Designing a minibinder against a DUF7673 family protein

A methionine, with its flexible, sulfur-bearing side chain, sits in a helix of our target, a DUF7673 family protein from Comamonadaceae. Nonpolar, polar and charged residues lie around it in helices and loops.

The target sequence is: MRPWHPTAEQLDALAKLWQLGQGDSSGEKAAAKLLLGLYNGRRFPFDLTDLRLLDEANLARALLVLEMDARPRQEVHELLGMIFQHPRGHFGDEFEWRAYELRLKGRTKKAFLPERARLCPVERV

The starting design, a 66-residue minibinder, is: SKEEVLEEIIKIFGSYNEKRKKELEEIFSKSKDAEEAVEKVIKIFSEKFGKAFLAELFKEILEKYQ

A model of the two together, with the target as the first chain:
């Protein structure tokens, strides 16, 4: 492992899992929940058996992202901000909004109310 | 080569933002080599992102495709 920064393959896997995680199927929600667990594991604990909901390609991406984030210098929401060129440099609001949509345990802040989620696609960030 | 470095950077940044892809292509075309192009890209991206992180990421790419 190259412990101090992610590889391009790891960053691509992260981006694809984020895009997958915007959907409503069980596998899509599993991708979202995985990333939320990496974003804040205390507020959003991840059930490891949800990895079984991912197809082979996305399981491979999940394993790459887990390796990437095991010794992070940058958080996943900061890396996504870099990849998608977010105006504020990170995806914190987008993660909080997704947690709200999924009704996950943990505090969802009022500032993340519904109309902001529709502004999170690749072009908006 | 300059072209190989460009392709790798586009894989990370250009696949998810077409406007950024075109900007990267323009920077590389106006630069004499990959090192000059990368210096320009780091300056532009470091306004919003960590300069040290970008430098290390692109250094690895430069070393891979010398």
């Amino acid at each position: 492992m190259r412990p101090w920064h992610p590889t391009a393959e790891q960053l691509d896997a992260l981006a694809k899992l984020w895009q997958l995680g915007q959907g409503d199927s069980s596998g899509e929600k599993a991708a979202a929940k995985l990333l939320l667990g990496l974003y804040n594991g205390r507020r959003f604990p991840f059930d490891l058996t949800d990895l079984r909901l991912l197809d082979e390609a996305n399981l491979a991406r999940a394993l790459l992202v887990l390796e990437m984030d095991a010794r992070p210098r940058q958080e996943v929401h900061e890396l996504l901000g870099m990849i998608f060129q977010h105006p504020r440099g990170h995806f914190g609001d987008e993660f909080e909004w997704r947690a709200y949509e999924l009704r996950l345990k943990g505090r969802t802040k009022k500032a993340f109310l519904p109309e902001r989620a529709r502004l999170c696609p690749v072009e908006r960030v | 080569s300059k072209e190989e470095v460009l392709e790798e950077i586009i894989k990370i940044f250009g696949s998810y933002n077409e406007k950024r892809k075109k900007e990267l292509e323009e920077i590389f075309s106006k630069s004499k080599d990959a090192e000059e192009a990368v210096e320009k890209v780091i300056k532009i991206f470091s306004e919003k992102f960590g300069k040290a992180f970008l430098a290390e990421l692109f250094k690895e790419i430069l070393e891979k495709y010398q």

All structures and outcomes here are computed, and none has been measured. Mutations are always in the binder, and each candidate is built from the running best and compared with it. At first that is the starting design, which cannot be placed on the target reliably.

1. With Phe13Trp in helix 1 and Lys48Tyr in helix 3, predicted affinity falls. One mutation enlarges an aromatic ring and the other replaces a positive charge with one. Neither design has a dependable placement, so contacts cannot explain the loss.

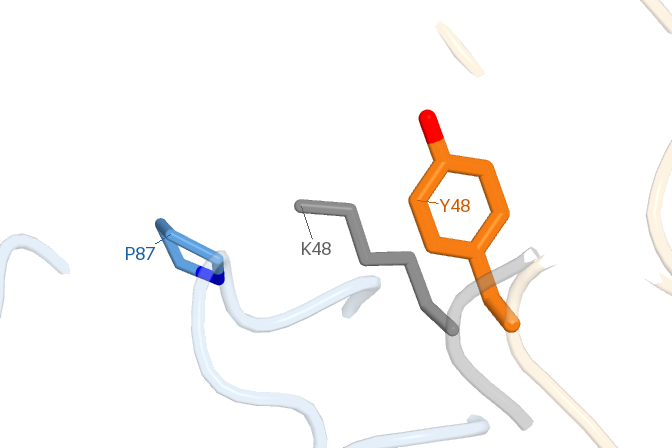
Binder mutation Lys48Tyr near target Pro87, with the old side chain in gray, the new one in orange and the target in blue. Each close-up shows one of several predicted models, with close polar atoms joined by dashes; some don't hold up in repeat predictions, and the text doesn't count them.

2. Asn17Thr in a loop, with Glu56Gln and Leu57Met in helix 4, is computed to be unfavorable. The changes are modest: a branched polar side chain, a neutralized acid and a more flexible nonpolar group. The binding mode remains uncertain and the cause unknown.

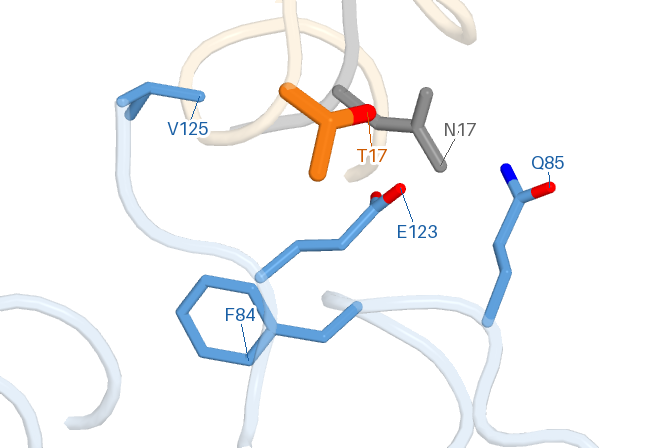
Binder mutation Asn17Thr, with target Phe84, Gln85, Glu123 and Val125.

3. Predicted affinity decreases with Ile12Val in helix 1 and Lys48Arg in helix 3. Valine is a carbon smaller than isoleucine, and arginine keeps the charge of lysine. These conservative swaps leave the binder without a settled position.

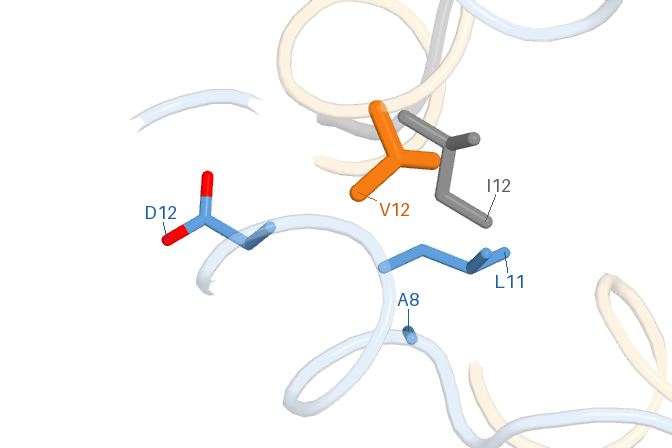
Binder mutation Ile12Val, with target Ala8, Leu11 and Asp12.

4. Phe53Tyr and Leu54Lys, in the loop before helix 4, together with Glu60Phe in that helix, are expected to hurt. The loop becomes more polar and the helix trades an acid for a ring, but no trustworthy interface emerges to interpret.

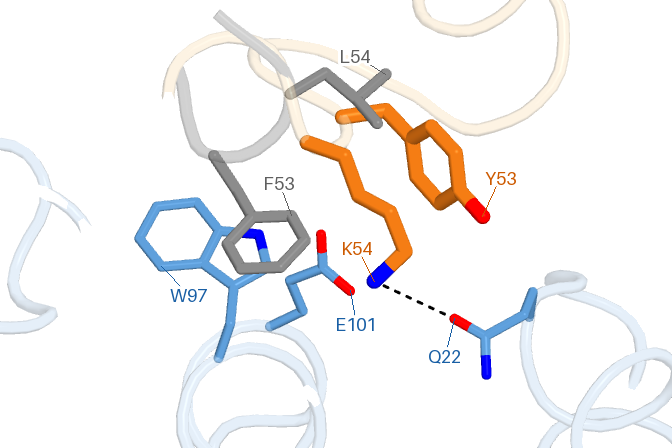
Binder mutations Phe53Tyr and Leu54Lys, with the old binder laid onto the new pose, and target Gln22, Trp97 and Glu101.

5. The loop mutation Tyr16Pro is paired with Lys48Ile, and the modelled interface deteriorates. Both remove side chains able to form hydrogen bonds, and proline also restricts the backbone. With the placement still unresolved, we cannot say which effect matters.

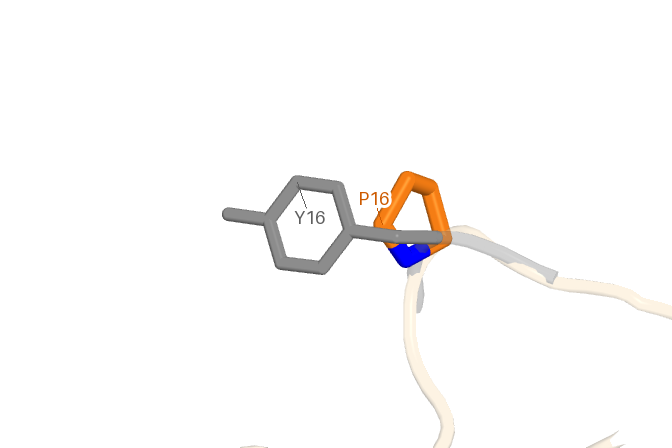
Binder mutation Tyr16Pro, with the old binder laid onto the new pose and no target residue near enough to draw.

6. Tyr16Glu with Lys48Arg also makes predicted affinity fall. An acid replaces the aromatic ring in the loop, and again there are no reliable contacts to compare. The starting design remains the running best.

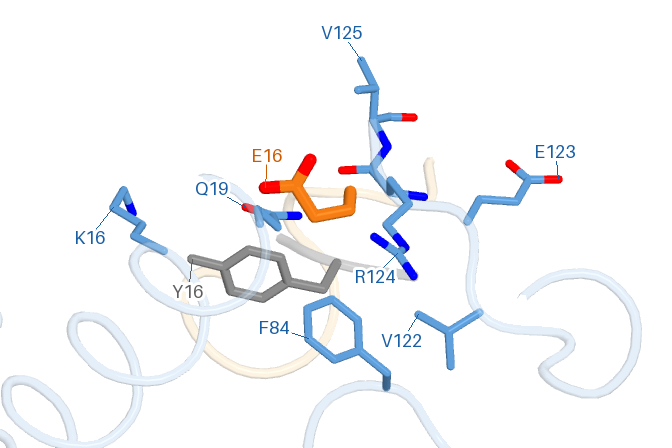
Binder mutation Tyr16Glu, with nearby target residues including Lys16, Gln19, Phe84 and Val125.

7. Ala52Val in the loop before helix 4, with Glu56Lys and Glu60Tyr in the helix, is computed to be unfavorable. The candidate adds bulk and shifts the helix toward positive charge. Its orientation on the target stays too doubtful to suggest a reason.

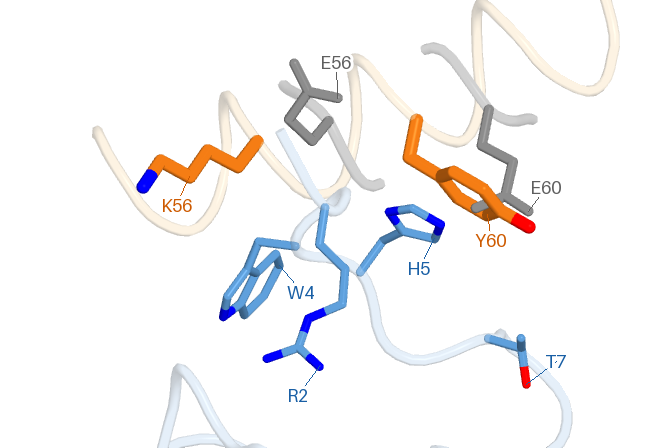
Binder mutations Glu60Tyr and Glu56Lys, with target Arg2, Trp4, His5 and Thr7.

8. With Arg20Ala in helix 2 and Leu54Pro in the loop before helix 4, predicted affinity rises sharply. A well-defined complex appears, in which binder Ala20 rests against target Gln85 and binder Pro54 against target Met82. Alanine may permit a close approach that the long, charged arginine obstructed, while proline may stiffen the loop and offer the methionine a compact nonpolar surface. The two arrive together, so neither earns the credit alone. Both are carried forward in the new running best.

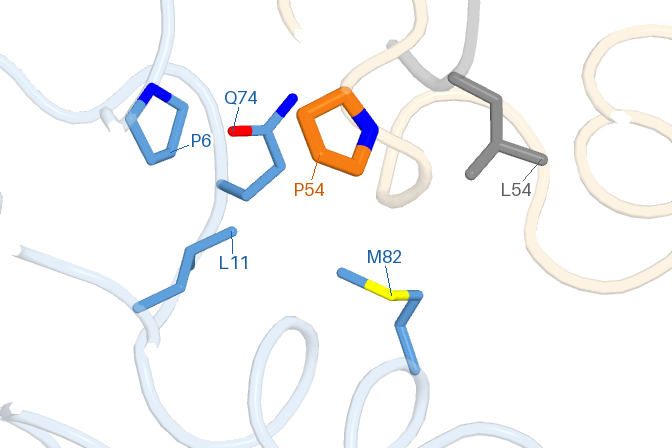
Binder mutation Leu54Pro, with target Pro6, Leu11, Gln74 and Met82.

9. Ile12Leu in helix 1 and Glu18Thr in helix 2 are expected to help. Binder Ile12 lay against target Ala8, and leucine, which branches farther from the backbone, reaches target Leu11 as well. Position 18 has no lasting contact before or after. Binder Phe13 also gains target Leu11, while it and binder Phe45 lose their packing against target Gln85. The backbone hydrogen bond to target Gln74 passes from binder Lys51 to Ala52. A better nonpolar fit around target Leu11 is a plausible reason for the gain, and both mutations join the running best.

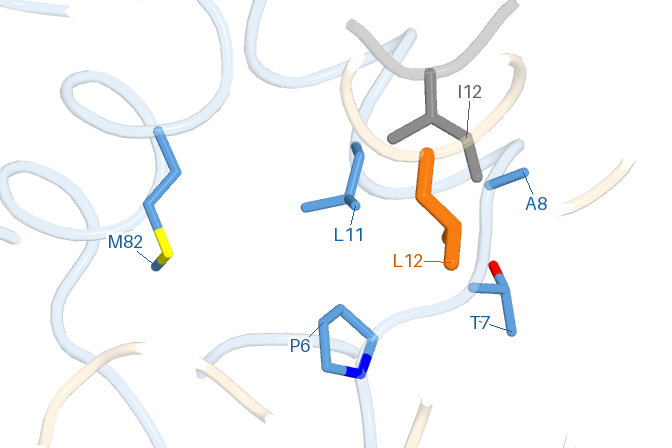
Binder mutation Ile12Leu, with target Pro6, Thr7, Ala8, Leu11 and Met82.

10. The modelled interface deteriorates badly with Glu23Asn in helix 2, Phe49Gln in helix 3 and the loop mutation Ala52Lys. Binder Phe49 covered target Gly81, Met82, Gln85 and Gly89, whereas glutamine keeps only Met82 and Gly89. Binder Ala52 made its backbone hydrogen bond to target Gln74 and leaned on target Glu78; lysine merely grazes Gln74. Position 23 stays out of steady contact. A new hydrogen bond from binder Glu60 to target His5 apparently cannot offset these losses.

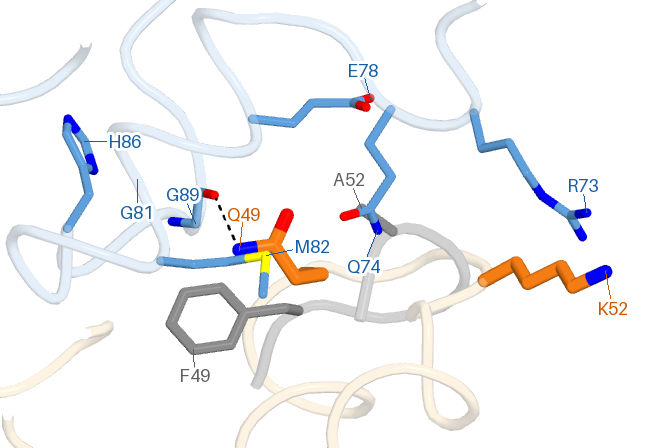
Binder mutations Phe49Gln and Ala52Lys, with target residues including Gln74, Glu78, Gly81, Met82 and Gly89.

11. Predicted affinity drops steeply with Leu12Glu, Phe45Val and Glu56Lys, in helices 1, 3 and 4. The binder no longer docks convincingly. Its Leu12 had lain against target Ala8 and Leu11, a poor setting for an acid. Binder Phe45 only brushed target Gln85, and binder Glu56 only brushed target His5 and Arg73, though a lysine there could repel the arginine. Any of the three may contribute.

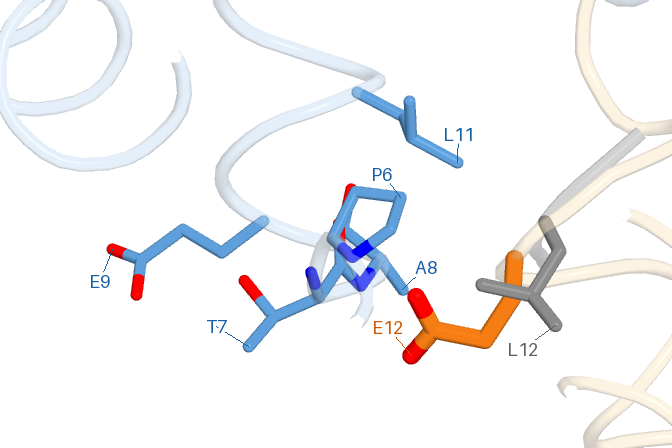
Binder mutation Leu12Glu, with the variant laid onto the earlier design's pose, and target Pro6, Thr7, Ala8, Glu9 and Leu11.

12. Phe45Tyr with Ala52Val is computed to be strongly unfavorable. Tyrosine, like phenylalanine, just skims target Gln85. Valine keeps the backbone hydrogen bond and extends packing from target Glu78 to Gln74, Leu79 and Met82. Hydrogen bonds form from binder Thr18 to target Glu123 and from the binder Lys51 backbone to target Gln74, and binder Glu56 meets target His5. However, binder Phe13 loses target Leu11 and binder Phe49 loses target Gly89. The added bulk may displace these rings, but the contacts do not clearly account for so large a loss.

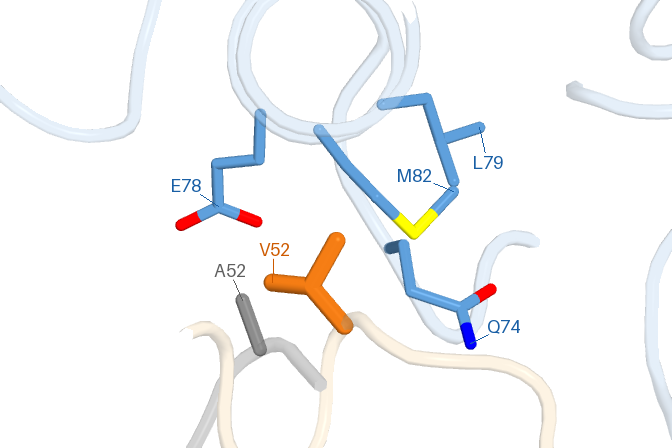
Binder mutation Ala52Val, with target Gln74, Glu78, Leu79 and Met82.

13. Glu23Asn and Ala52Lys return, this time alone, and predicted affinity decreases. Position 23 again has no steady partner. Binder Lys52 retains the backbone hydrogen bond to target Gln74 and the packing against target Glu78, and even forms a salt bridge with that acid. The contacts therefore leave the decline unexplained. In general, a surface salt bridge may not repay the cost of ordering a long side chain and stripping away its water.

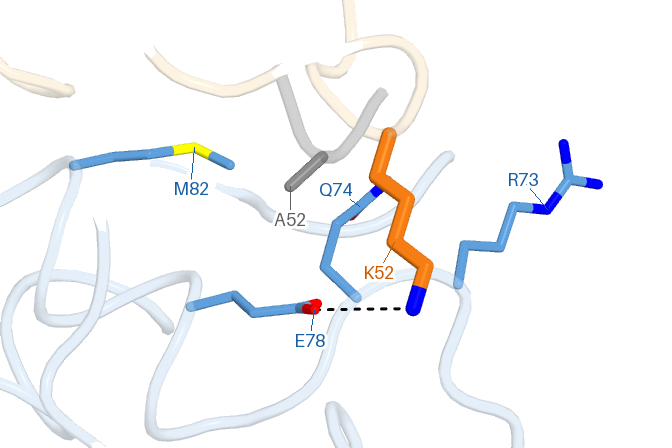
Binder mutation Ala52Lys, with target Arg73, Gln74, Glu78 and Met82.

14. Glu23Asn with Phe49Gln is expected to hurt greatly. Binder Gln49 still touches target Met82 and hydrogen-bonds to the backbone of target Gly89, but the ring's packing against target Gly81, Gln85 and Gly89 is gone. Binder Pro54 picks up target Gln74, and position 23 remains disengaged. Candidates 10, 13 and 14 all carry Glu23Asn, and the two with large losses also carry Phe49Gln, which points to the ring. Glycines leave backbone exposed, and a flat aromatic face probably covers it better than a flexible amide.

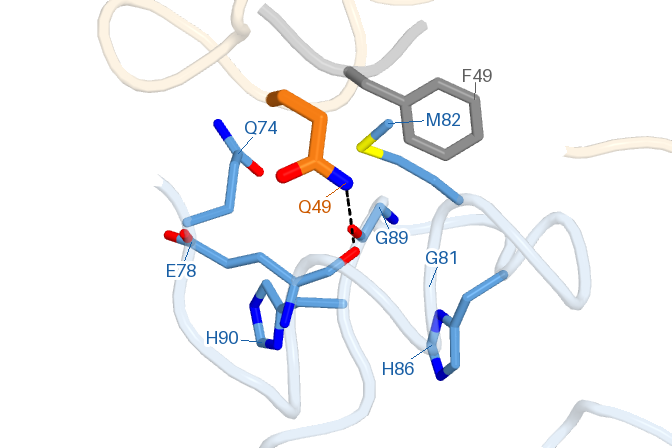
Binder mutation Phe49Gln, with target residues including Gly81, Met82, His86 and Gly89.

15. With Leu12Arg and Phe13Leu in helix 1 and Tyr16Phe in the following loop, predicted affinity falls a long way. The defined binding mode is lost. Arginine brings charge to the spot beside target Ala8 and Leu11. Leucine replaces a ring that spanned target Leu11, Met82 and Ile83. Binder Tyr16 had lain against target Asp12, Ala15, Ile83 and Phe84 and hydrogen-bonded to target Asp12 and Lys16, and phenylalanine lacks its hydroxyl. Each change could do damage, and their shares cannot be separated.

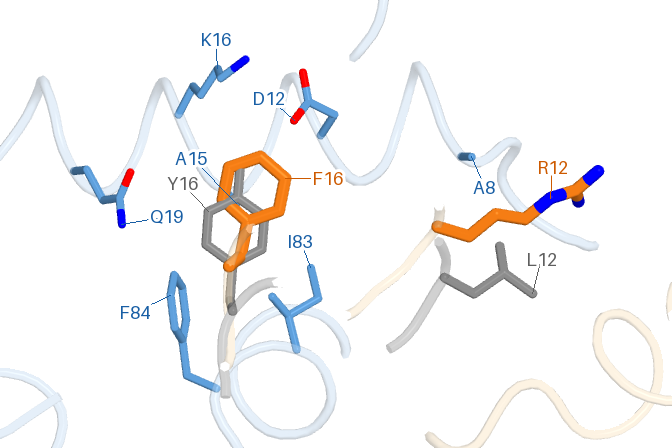
Binder mutations Tyr16Phe and Leu12Arg, with target residues including Ala8, Asp12, Lys16, Ile83 and Phe84.

16. The modelled interface improves with Ser46Thr in helix 3 and the loop mutations Lys51Glu and Phe53Ala. Positions 46 and 51 make no persistent contact in either form. Binder Phe53 pressed against target Met82, whereas alanine only lightly touches target Gln74 and Met82, and binder Phe45 now packs against the methionine. Removing one ring may let the other settle in, although the two remaining mutations could also contribute. All three are carried into the running best.

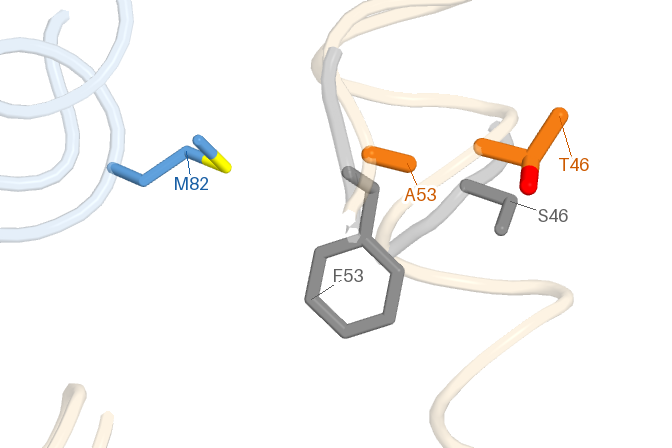
Binder mutations Phe53Ala and Ser46Thr, with target Met82.

17. Leu12Lys, Ala20Ile and Ala53Met are computed to be highly unfavorable. The binder again loses its dependable placement. Lysine puts a charge where binder Leu12 lay against target Thr7, Ala8 and Leu11. Isoleucine adds bulk where binder Ala20 met target Gln85, and methionine refills the loop position that lightly touched target Gln74 and Met82. Buried charge and crowding are both reasonable explanations, and this candidate cannot distinguish them.

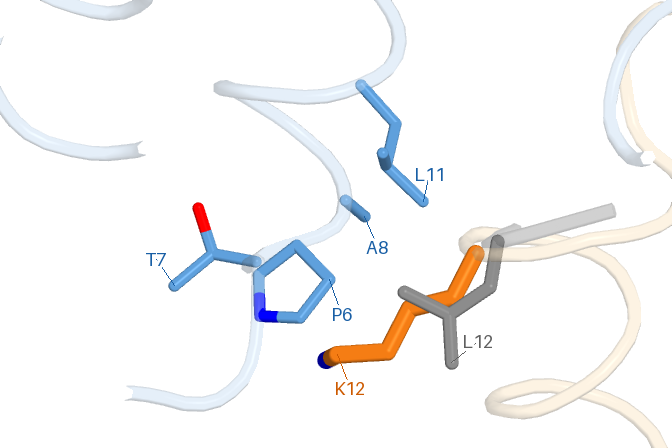
Binder mutation Leu12Lys, with the variant laid onto the earlier design's pose, and target Pro6, Thr7, Ala8 and Leu11.

The best design overall is candidate 16, which carries Ile12Leu, Glu18Thr, Arg20Ala, Ser46Thr, Lys51Glu, Phe53Ala and Leu54Pro. Its modelled interface is well defined, and its predicted affinity is far above that of the start.

Its sequence is: SKEEVLEEIIKLFGSYNTKAKKELEEIFSKSKDAEEAVEKVIKIFTEKFGEAAPAELFKEILEKYQ

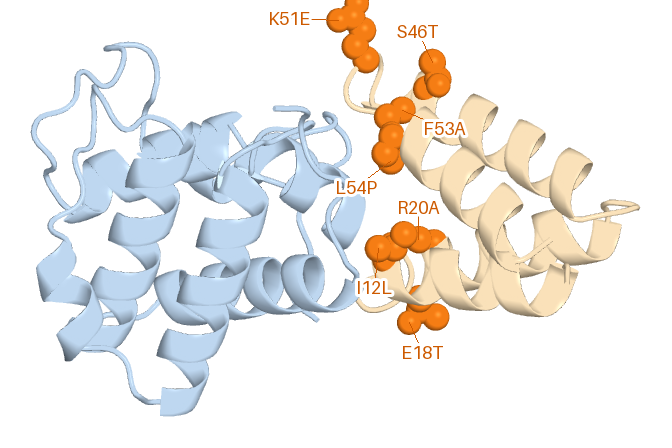
The whole final complex, with the target in pale blue, the binder in pale orange and the side chains that differ from the start as orange spheres.

The predictions favor a binder that surrounds target Met82 with nonpolar side chains: Phe13, Phe45, Phe49 and Pro54. The case for an aromatic ring is strongest at binder position 49, which also covers target Gly81 and Gly89. Binder Phe13 extends the patch to target Leu11 and Ile83, and leucine suits binder position 12 beside target Thr7, Ala8 and Leu11. Binder Tyr16 supplies both a ring, against target Ala15, Ile83, Phe84 and Val125, and hydrogen bonds to target Asp12 and Lys16.

Polar contacts border this core in the model. Binder Asn17 hydrogen-bonds to the backbone of target Phe84, binder Lys48 to target Gln85, and the backbone of binder Ala52 to target Gln74. Binder Glu56 forms a salt bridge with target Arg73, while binder Leu57 lies against target His5 and Pro6.

The predictions also favor small side chains at binder positions 20, 52 and 53. They disfavor glutamine at 49 and charge at 12, where every candidate with glutamate, arginine or lysine loses its defined placement. Because mutations always come in groups, these preferences remain inferences. An added hydrogen bond or salt bridge is not enough to raise predicted affinity here, and it is a poor trade when it costs nonpolar packing.